Changing an antibody Fv against ribosomal protein uL23

The target was large ribosomal subunit protein uL23 from Candidatus Gottesmanbacteria: MKNSVIVVRPIISERSLSDAQKGVFTFEVVKNATKGKAASEISRLFNVKVTGITSQIVKGKTRFAGRKRIKVRQPDIKKVRVTLTKGQTITLFEVGQTA

The starting Fv, with its heavy chain (HC) and light chain (LC) each numbered sequentially: VH: QVQLQQSAAELARPGASVKMSCKASGYDFTGYAMHWVKQRPGQGLEWIGYILPLFDVTEYNQNFKDKTTLTADKSSSTAYMQLNSLTSEDSAVYYCARMQGLYHRYYWGQGTLVTVSA VL: DIVLTQSPASLAVSLGQRATISCRASESVKFQGRNLLNWFQQTPGQPPKLLIYGASNLASGVPARFSGSGSGTDFSLNIHPMEEDDTAMYFCQQPYSSSITFGGGTKLEIK

In silico complex, binder last:
């Protein structure tokens, strides 16, 4: 591969959109990304200054799939929450907003 | 206004090393990646790597990992690139640049010419 | 690495006519619905200048005769009408991956 792509996707939810209005932006990143690498890539991709970052591993949930109810465990994901310099935003989190 | 001022042209012998500079002004140097790009005469642009000073993070093009070292001095807002073990293939113009994704303007230094000759 | 293949390598266009330069990426450069593909102009002795960002967005101060189109892997730069000042090298660039790459360049000149 492999992956020179560190940032997988924005995580969009009611909570993350609320956090975005407070200057905190939430992303899924590849599991082997360090906080510094993730911050660097978010800064590079979105032209923002990342002033703070936290991370966590979100454990995959077990589900029962299909008519045979086979046990399936979803993969774990690595989530980061970044804080930007005051006044900066990431437009991917501006869903449904008007000018 | 954003300005990237690069150091003067270098003339070097094969096997030597050179270290060039890129002084940034007009923006917060530590919070944004500084990229380096090589351009040989009559050829295209090759990305060398970047440094993000705030988190002390570097990324290198695989082809340049053993050739280059990227550093930064946060107090002087200056990025540096050192080229080692010079050969004629290293004769090129080297640019520093603030290159970003979809949402921002790009800024380039004026270039530093490196000439390697015996 | 994502390879960007530009064509043609050189192009001569009469004043007032249309110039079209293509760039093909070896894999998609689309991130969350946005195409991370830029176009640069470079005149001799000068650093590159951004023309188009995000495949189709005109950079500040760039004349409207420049336009970009495409998605995913196939992209084009259009110049219409061609003017004398447009004689230059043109490069596409993808900032999608952390291993940034450029196209090989297209030399554009007046016929």
């Amino acid at each position: 591969m492999k992956n020179s792509v560190i940032v997988v996707r924005p995580i969009i939810s009611e909570r993350s959109l609320s956090d975005a209005q407070k200057g905190v932006f939430t992303f899924e990143v590849v599991k082997n990304a360090t906080k510094g690498k993730a911050a660097s890539e978010i800064s590079r991709l979105f032209n923002v200054k990342v002033t703070g970052i936290t991370s966590q591993i979100v454990k995959g949930k077990t589900r029962f799939a299909g008519r045979k109810r086979i046990k399936v465990r979803q993969p774990d994901i690595k989530k980061v929450r970044v804080t930007l310099t005051k006044g900066q935003t990431i437009t991917l989190f501006e869903v449904g907003q008007t000018a | 206004q954003v300005q990237l001022q690069q150091s003067a042209a270098e003339l070097a012998r094969p096997g030597a090393s050179v270290k060039m500079s890129c002084k940034a002004s007009g923006y917060d140097f530590t919070g944004y990646a500084m990229h380096w790009v090589k351009q040989r005469p009559g050829q295209g642009l090759e990305w060398i790597g970047y440094i993000l000073p705030l988190f002390d993070v570097t990324e290198y093009n695989q082809n340049f990992k053993d050739k280059t070292t990227l550093t930064a001095d946060k107090s002087s807002s200056t990025a540096y690139m050192q080229l080692n073990s010079l050969t004629s293939e290293d004769s090129a113009v080297y640019y520093c640049a603030r290159m970003q994704g979809l949402y921002h303007r790009y800024y380039w230094g004026q270039g530093t010419l490196v000439t390697v000759s015996a | 690495d994502i390879v960007l293949t530009q064509s043609p390598a050189s192009l001569a266009v009469s004043l007032g006519q249309r110039a079209t330069i293509s760039c093909r990426a070896s894999e998609s450069v689309k991130f969350q619905g946005r195409n991370l593909l830029n176009w640069f102009q470079q005149t001799p002795g000068q650093p590159p200048k951004l023309l188009i960002y995000g495949a189709s967005n005109l950079a500040s101060g760039v004349p409207a005769r420049f336009s970009g189109s495409g998605s995913g892997t196939d992209f084009s730069l259009n110049i219409h009408p061609m003017e004398e000042d447009d004689t230059a090298m043109y490069f596409c660039q993808q900032p999608y991956s952390s291993s940034i790459t450029f196209g090989g360049g297209t030399k554009l000149e007046i016929k």

All structures were computed, and whether a swap strengthened, weakened or preserved binding was predicted rather than measured.

Step 1 swapped S to D at LC position 98, in CDR-L3. The serine had hydrogen bonded to the backbone of target S4, including a backbone-to-backbone bond. Within the binder, this change greatly decreased predicted affinity, and the starting design remained the running best. The variant could not be placed reliably on the target. Aspartate cannot donate a hydrogen bond as serine can, and its charge may have been unwelcome near target E41.

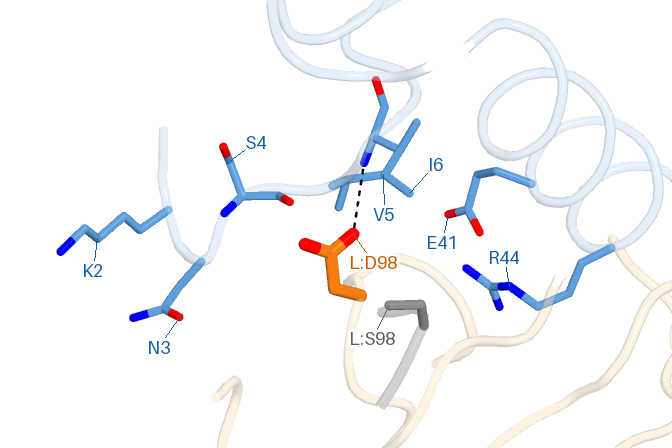
LC S98 to D near target S4, E41 and R44, with the old side chain gray, the new one orange and target residues blue. Here and below, any dashes link polar atoms that lie close in one sampled model; the text goes by what most predictions agree on, which may be fewer bonds.

Step 2 swapped D to L at HC position 28, L to P at HC 102, R to E at LC 34 and S to L at LC 99. HC D28 had lain against target K49 in a salt bridge, and LC R34 had hydrogen bonded to target T91. HC L102 and LC S99 had only grazed target L45 and S4, respectively. It seemed from the prediction that these swaps left affinity far lower, and they were dropped. No dependable binding arrangement emerged. Losing the salt bridge, reversing a charge and stiffening CDR-H3 with proline were all plausible causes.

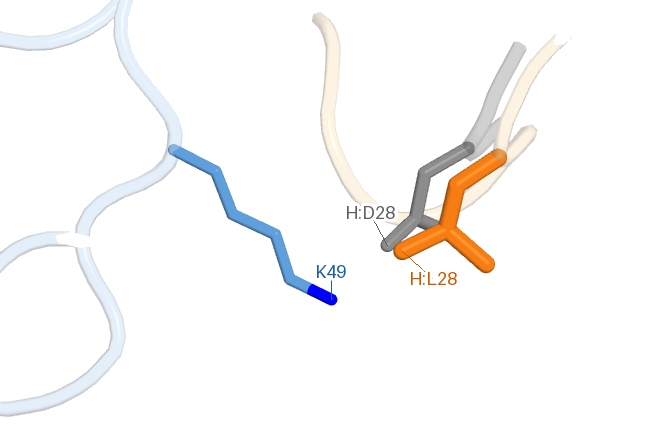
HC D28 to L beside target K49.

Step 3 swapped Y to S at HC position 103, in CDR-H3, where the tyrosine had made only faint contact with target L45. The variant showed better predicted binding and became the running best. The serine rested against target N47. Removing a large ring that contributed little probably let the loop settle closer to the target.

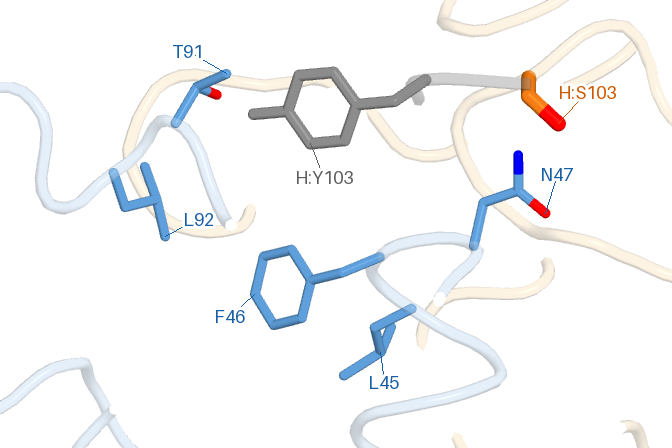
HC Y103 to S near target L45, F46 and N47.

Step 4 swapped I to Y at LC position 100, in CDR-L3. The isoleucine had just brushed target R44. Our model estimated that the swap sharply diminished binding, so it was discarded. The variant's position on the target was uncertain, and so faint a contact did not explain the loss. Tyrosine may have crowded the loop, whose P95 and S97 both hydrogen bonded to target R44 through backbone atoms.

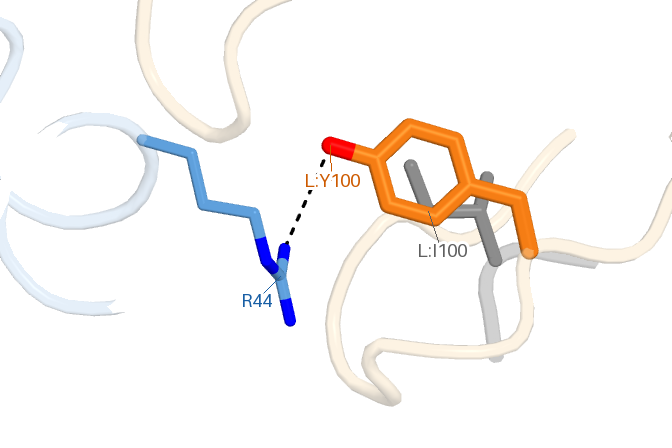
LC I100 to Y beside target R44.

Step 5 swapped Y to N at HC position 32 and L to N at HC 54. The tyrosine, in CDR-H1, had covered target V48 and K49 and hydrogen bonded to target Q88. The leucine, in CDR-H2, had lightly touched target K49 and V50. These changes greatly decreased the binder's predicted affinity and were not kept. No convincing complex was obtained. Both swaps put a small polar amide beside one target loop, perhaps leaving its valines and the lysine's hydrocarbon stem poorly covered.

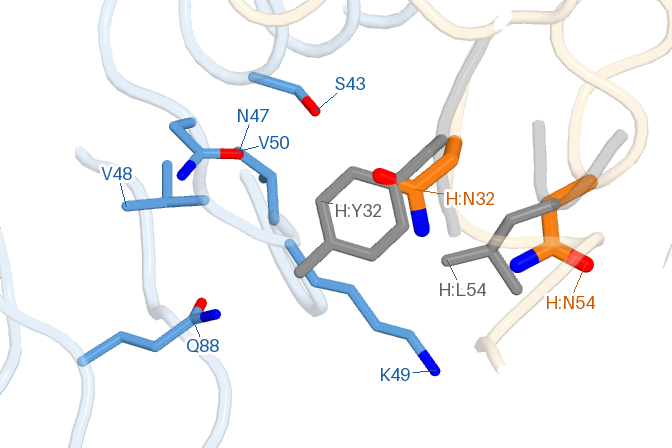
HC Y32 to N and HC L54 to N near target V48, K49, V50 and Q88.

Step 6 swapped E to Q at HC position 59 and Y to Q at LC 96. The glutamate, in CDR-H2, had leaned on target K37 and formed a salt bridge with it, while the tyrosine had sat against target V5. The pair appeared to leave predicted affinity much lower, and the running best stood. The variant found no reliable placement. Glutamine has neither glutamate's charge nor tyrosine's broad ring, so either loss could have mattered.

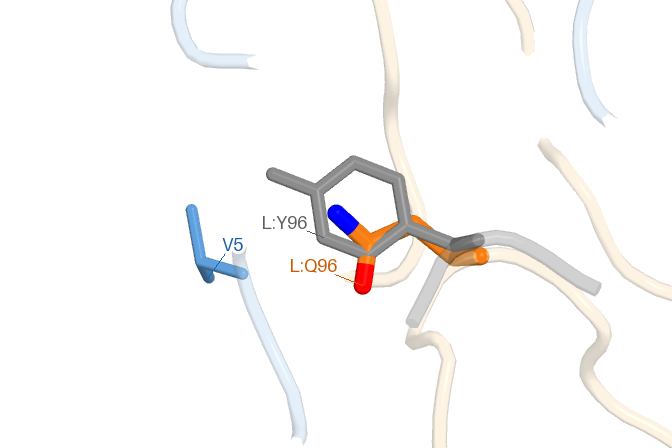
LC Y96 to Q beside target V5.

Step 7 swapped Y to N at HC position 32 again, this time with S to V at LC 98. The tyrosine had contacted target V48, K49 and Q88, and the serine had paired backbone to backbone with target S4. This variant showed far poorer predicted binding and was set aside. Its complex was unresolved. Asparagine again removed the ring beside target V48, and branched valine might have disturbed the backbone pairing, but the effects could not be separated.

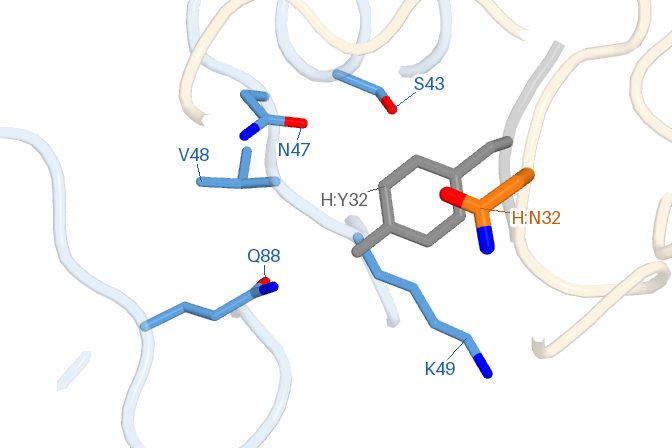
HC Y32 to N near target V48, K49 and Q88.

Step 8 swapped L to R at HC position 54, E to D at HC 59, P to D at LC 95 and S to Y at LC 98. HC L54 had skimmed target K49 and V50, and HC E59 had held the salt bridge to target K37. LC P95 and S98 had made backbone hydrogen bonds to target R44 and S4, respectively. Our model estimated that the set severely diminished binding, and none of it was retained. No trustworthy contacts could be read. Arginine might have repelled target K49, the shorter acid might have fallen short of target K37, and the LC swaps could have reshaped CDR-L3.

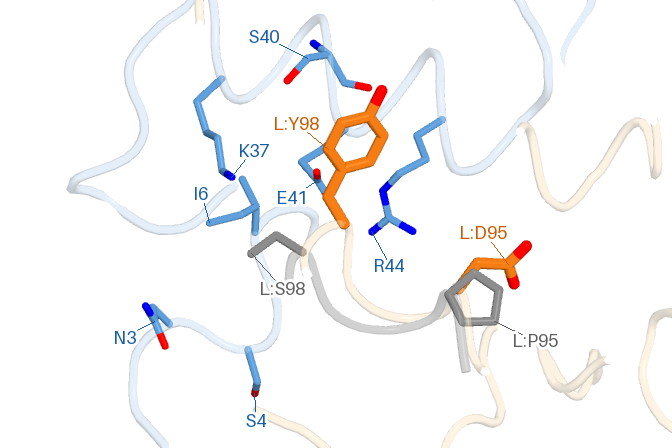
LC S98 to Y and LC P95 to D near target S4, E41 and R44.

Step 9 swapped G to S at HC position 31, in CDR-H1. In the running best, the glycine had only marginal contact with target S43 and K49. Within the binder, this change greatly decreased predicted affinity, so glycine stayed. The variant had no well-defined place on the target, and the earlier contacts offered little explanation. The position may have lacked room for a side chain, or needed a backbone shape that glycine adopts easily.

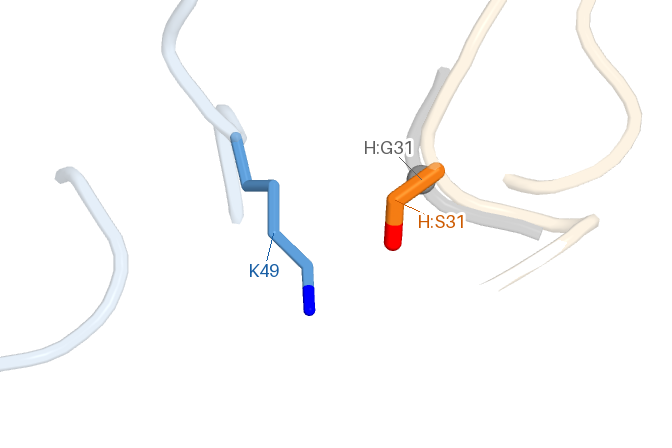
HC G31 to S beside target K49.

Step 10 swapped Q to D at HC position 100 and Q to Y at LC 32, in CDR-L1. The HC glutamine had rested on target N47, and the LC glutamine on target P10 and L92. It seemed that the two swaps left modelled affinity higher, and both entered the running best. HC D100 kept the contact with target N47. LC Y32 lay against target R9 and P10, and neighbouring LC F31 gained contact with both. Aromatic rings pack well against proline and arginine, which suggested a better fit on this target strand, although the aspartate could also have contributed.

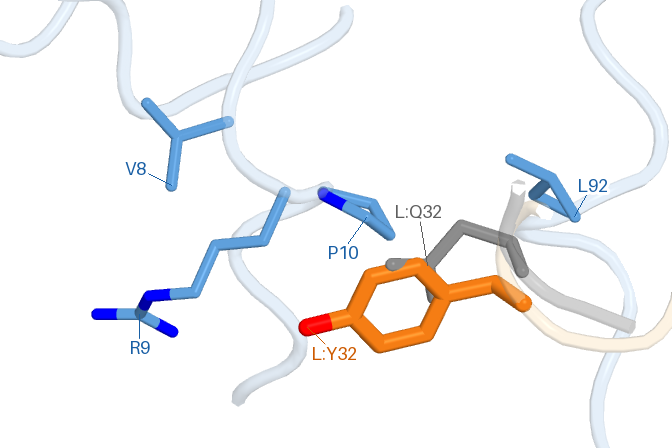
LC Q32 to Y near target R9, P10 and L92.

Step 11 made four HC swaps: Y to H at position 32, A to Q at 33, L to S at 52 and L to I at 102. HC Y32 had contacted target V48, K49 and Q88, while HC A33 had no consistent partner. HC L52 had pressed on target S40, and HC L102 had grazed target L45. The variant showed better predicted binding and became the new running best.

HC H32 retained only the contact with target V48. HC Q33 hydrogen bonded to target S40 and E41 and lay along R44, while HC Y50 lost its bond to E41 and its packing against R44. HC S52 hydrogen bonded to target S40. HC I102 nestled against target L45 and F46, pairing backbone to backbone with L45. Elsewhere, HC L54, LC Y32 and LC S98 gained contact with target K49, L92 and E41, respectively, and HC G31 lost a backbone bond to target S43. The gain plausibly came from matching polar side chains to the helix's polar face and a hydrophobic one to its nonpolar end, though no single swap could be credited.

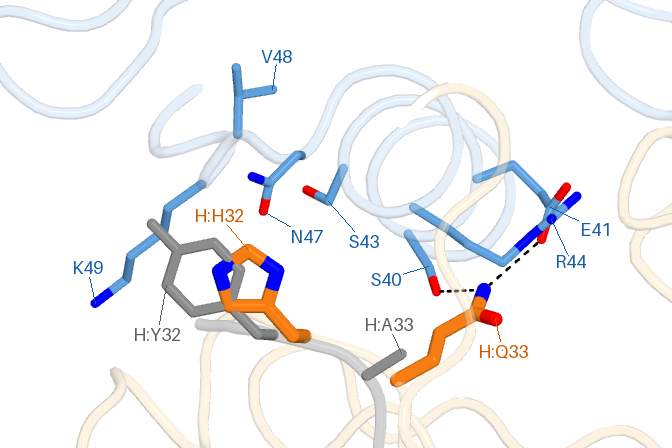
HC Y32 to H and HC A33 to Q near target S40, E41, R44 and V48.

Step 12 swapped Q to Y at HC position 33, Y to F at LC 32, and S to N at both LC 97 and LC 98. HC Q33 had engaged target S40, E41 and R44, and LC Y32 had covered target P10 and L92. Both serines had contacted target S4, with LC S97 also bonding to R44 and LC S98 touching E41. Our model estimated that the combination greatly diminished binding, and it was abandoned. The prediction settled on no clear complex. Tyrosine may have been too bulky for the glutamine's site, or the asparagines too large for CDR-L3.

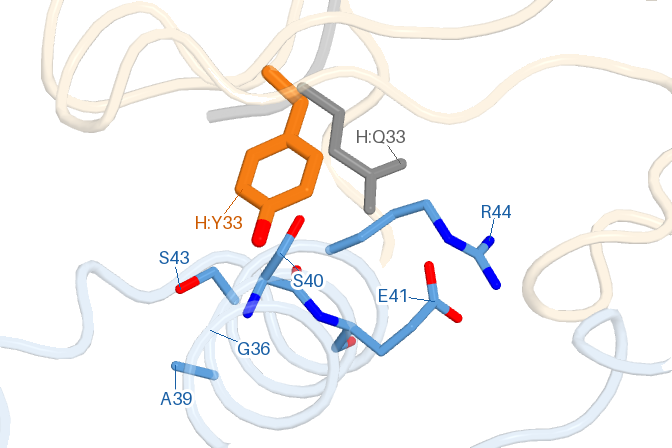
HC Q33 to Y near target S40, E41 and R44.

Step 13 swapped S to N at HC position 52, in CDR-H2, where serine had hydrogen bonded to target S40. This change decreased the binder's predicted affinity, and serine was kept. Asparagine preserved the bond and also pressed against target S40. HC T30 gained a hydrogen bond to target K49, while HC D28 lost its packing there. These contacts did not clearly explain the decline, although the larger side chain may have nudged the neighbouring loops.

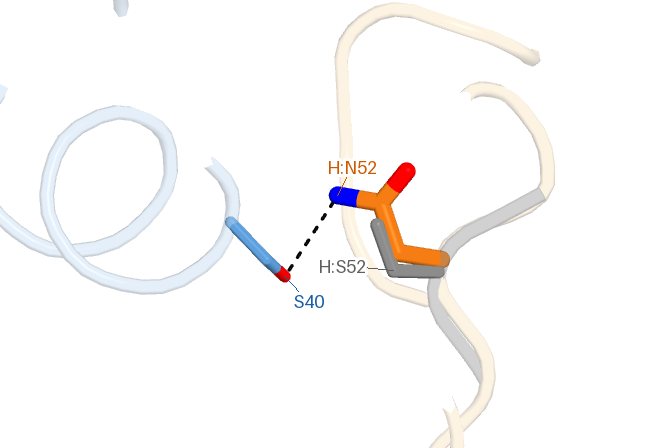
HC S52 to N beside target S40.

Step 14 swapped F to L at HC position 55 and S to D at LC 97. The phenylalanine had spread across target G36, A39, S40 and V50. The serine had touched target S4 and made a backbone hydrogen bond to R44. The pair appeared to leave predicted affinity far lower and was not carried forward. HC L55 reached only target A39 and S40, whereas LC D97 kept the serine's contacts and added a hydrogen bond to target S4. HC Q33 lost its bond to target E41, HC S52 its bond to target S40, and LC F31 its contact with target R9. Leucine probably covered the shallow patch less well than a flat ring, though the added charge might also have shifted the fit.

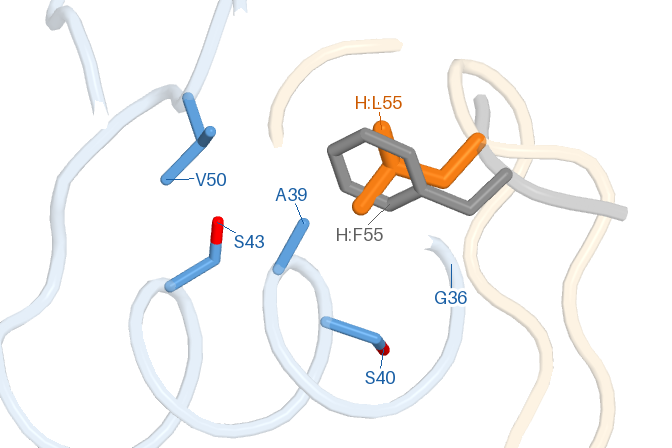
HC F55 to L near target G36, A39, S40 and V50.

Step 15 swapped E to L at HC position 59, where glutamate had formed the salt bridge with target K37. The variant showed much poorer predicted binding, so glutamate remained. No reliable bound position was found. Since this swap came alone, it pointed to the charge pair as important. That reading also fitted the earlier combinations containing neutral glutamine or shorter aspartate here.

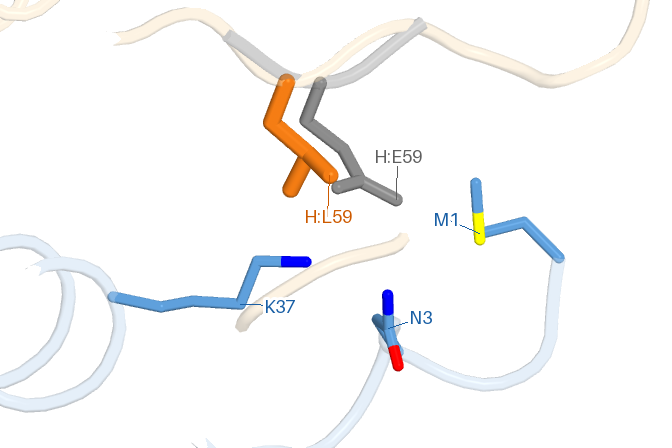
HC E59 to L near target M1, N3 and K37.

Step 16 swapped Q to R at HC position 33, D to Y at HC 100, Y to H at LC 96 and S to A at LC 99. HC Q33 had bonded to target S40 and E41 and lain along R44. HC D100 had rested on target N47, LC Y96 had rested on target V5, and LC S99 had hardly reached target S4. Our model estimated that these swaps sharply diminished binding, and the running best was unchanged. The arrangement of the complex was uncertain. Arginine beside target R44 and a bulky ring beside target N47 were possible causes, neither tested alone.

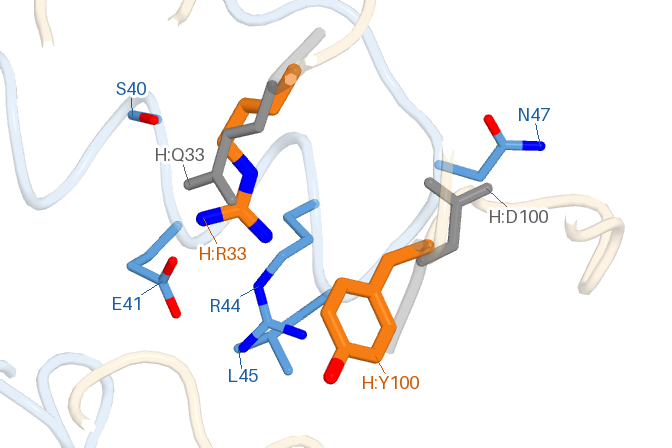
HC Q33 to R and HC D100 to Y near target S40, E41, R44 and N47.

The best design overall came from step 11 and carried the swaps of steps 3, 10 and 11. It was predicted to bind far better than the start, with a confidently modelled interface: VH: QVQLQQSAAELARPGASVKMSCKASGYDFTGHQMHWVKQRPGQGLEWIGYISPLFDVTEYNQNFKDKTTLTADKSSSTAYMQLNSLTSEDSAVYYCARMDGISHRYYWGQGTLVTVSA VL: DIVLTQSPASLAVSLGQRATISCRASESVKFYGRNLLNWFQQTPGQPPKLLIYGASNLASGVPARFSGSGSGTDFSLNIHPMEEDDTAMYFCQQPYSSSITFGGGTKLEIK

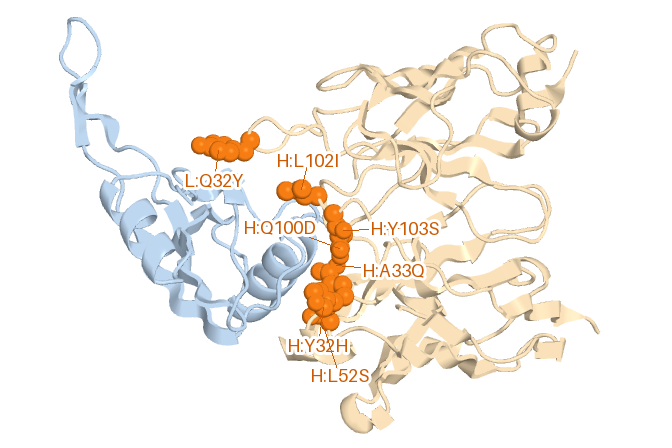
The final complex, with the target pale blue, the binder pale orange and side chains that differ from the start as orange spheres.

The predictions favored a binder that followed the chemistry of the target helix from G36 to F46. That meant glutamate at HC 59 for target K37, a flat ring at HC 55 over target G36, A39 and V50, and glutamine at HC 33 with a small serine at HC 52 for the polar face around target S40 and E41. At the helix's end, hydrophobic HC I102 met target L45 and F46, while small HC S103 suited the approach to target N47. Around this core, the favored design kept an acid at HC 28 for target K49, a ring at HC 32 for target V48, and aromatics at LC 31 and 32 over the target's R9 and P10 strand. Several of these preferences rested on grouped swaps and were therefore tentative.

The clearest things to avoid, according to the predictions, were removing the acid at HC 59, replacing glycine with serine at HC 31, enlarging HC S52, and putting charge at LC 98 or a bulky ring at LC 100, in the loop whose backbone held target S4 and R44.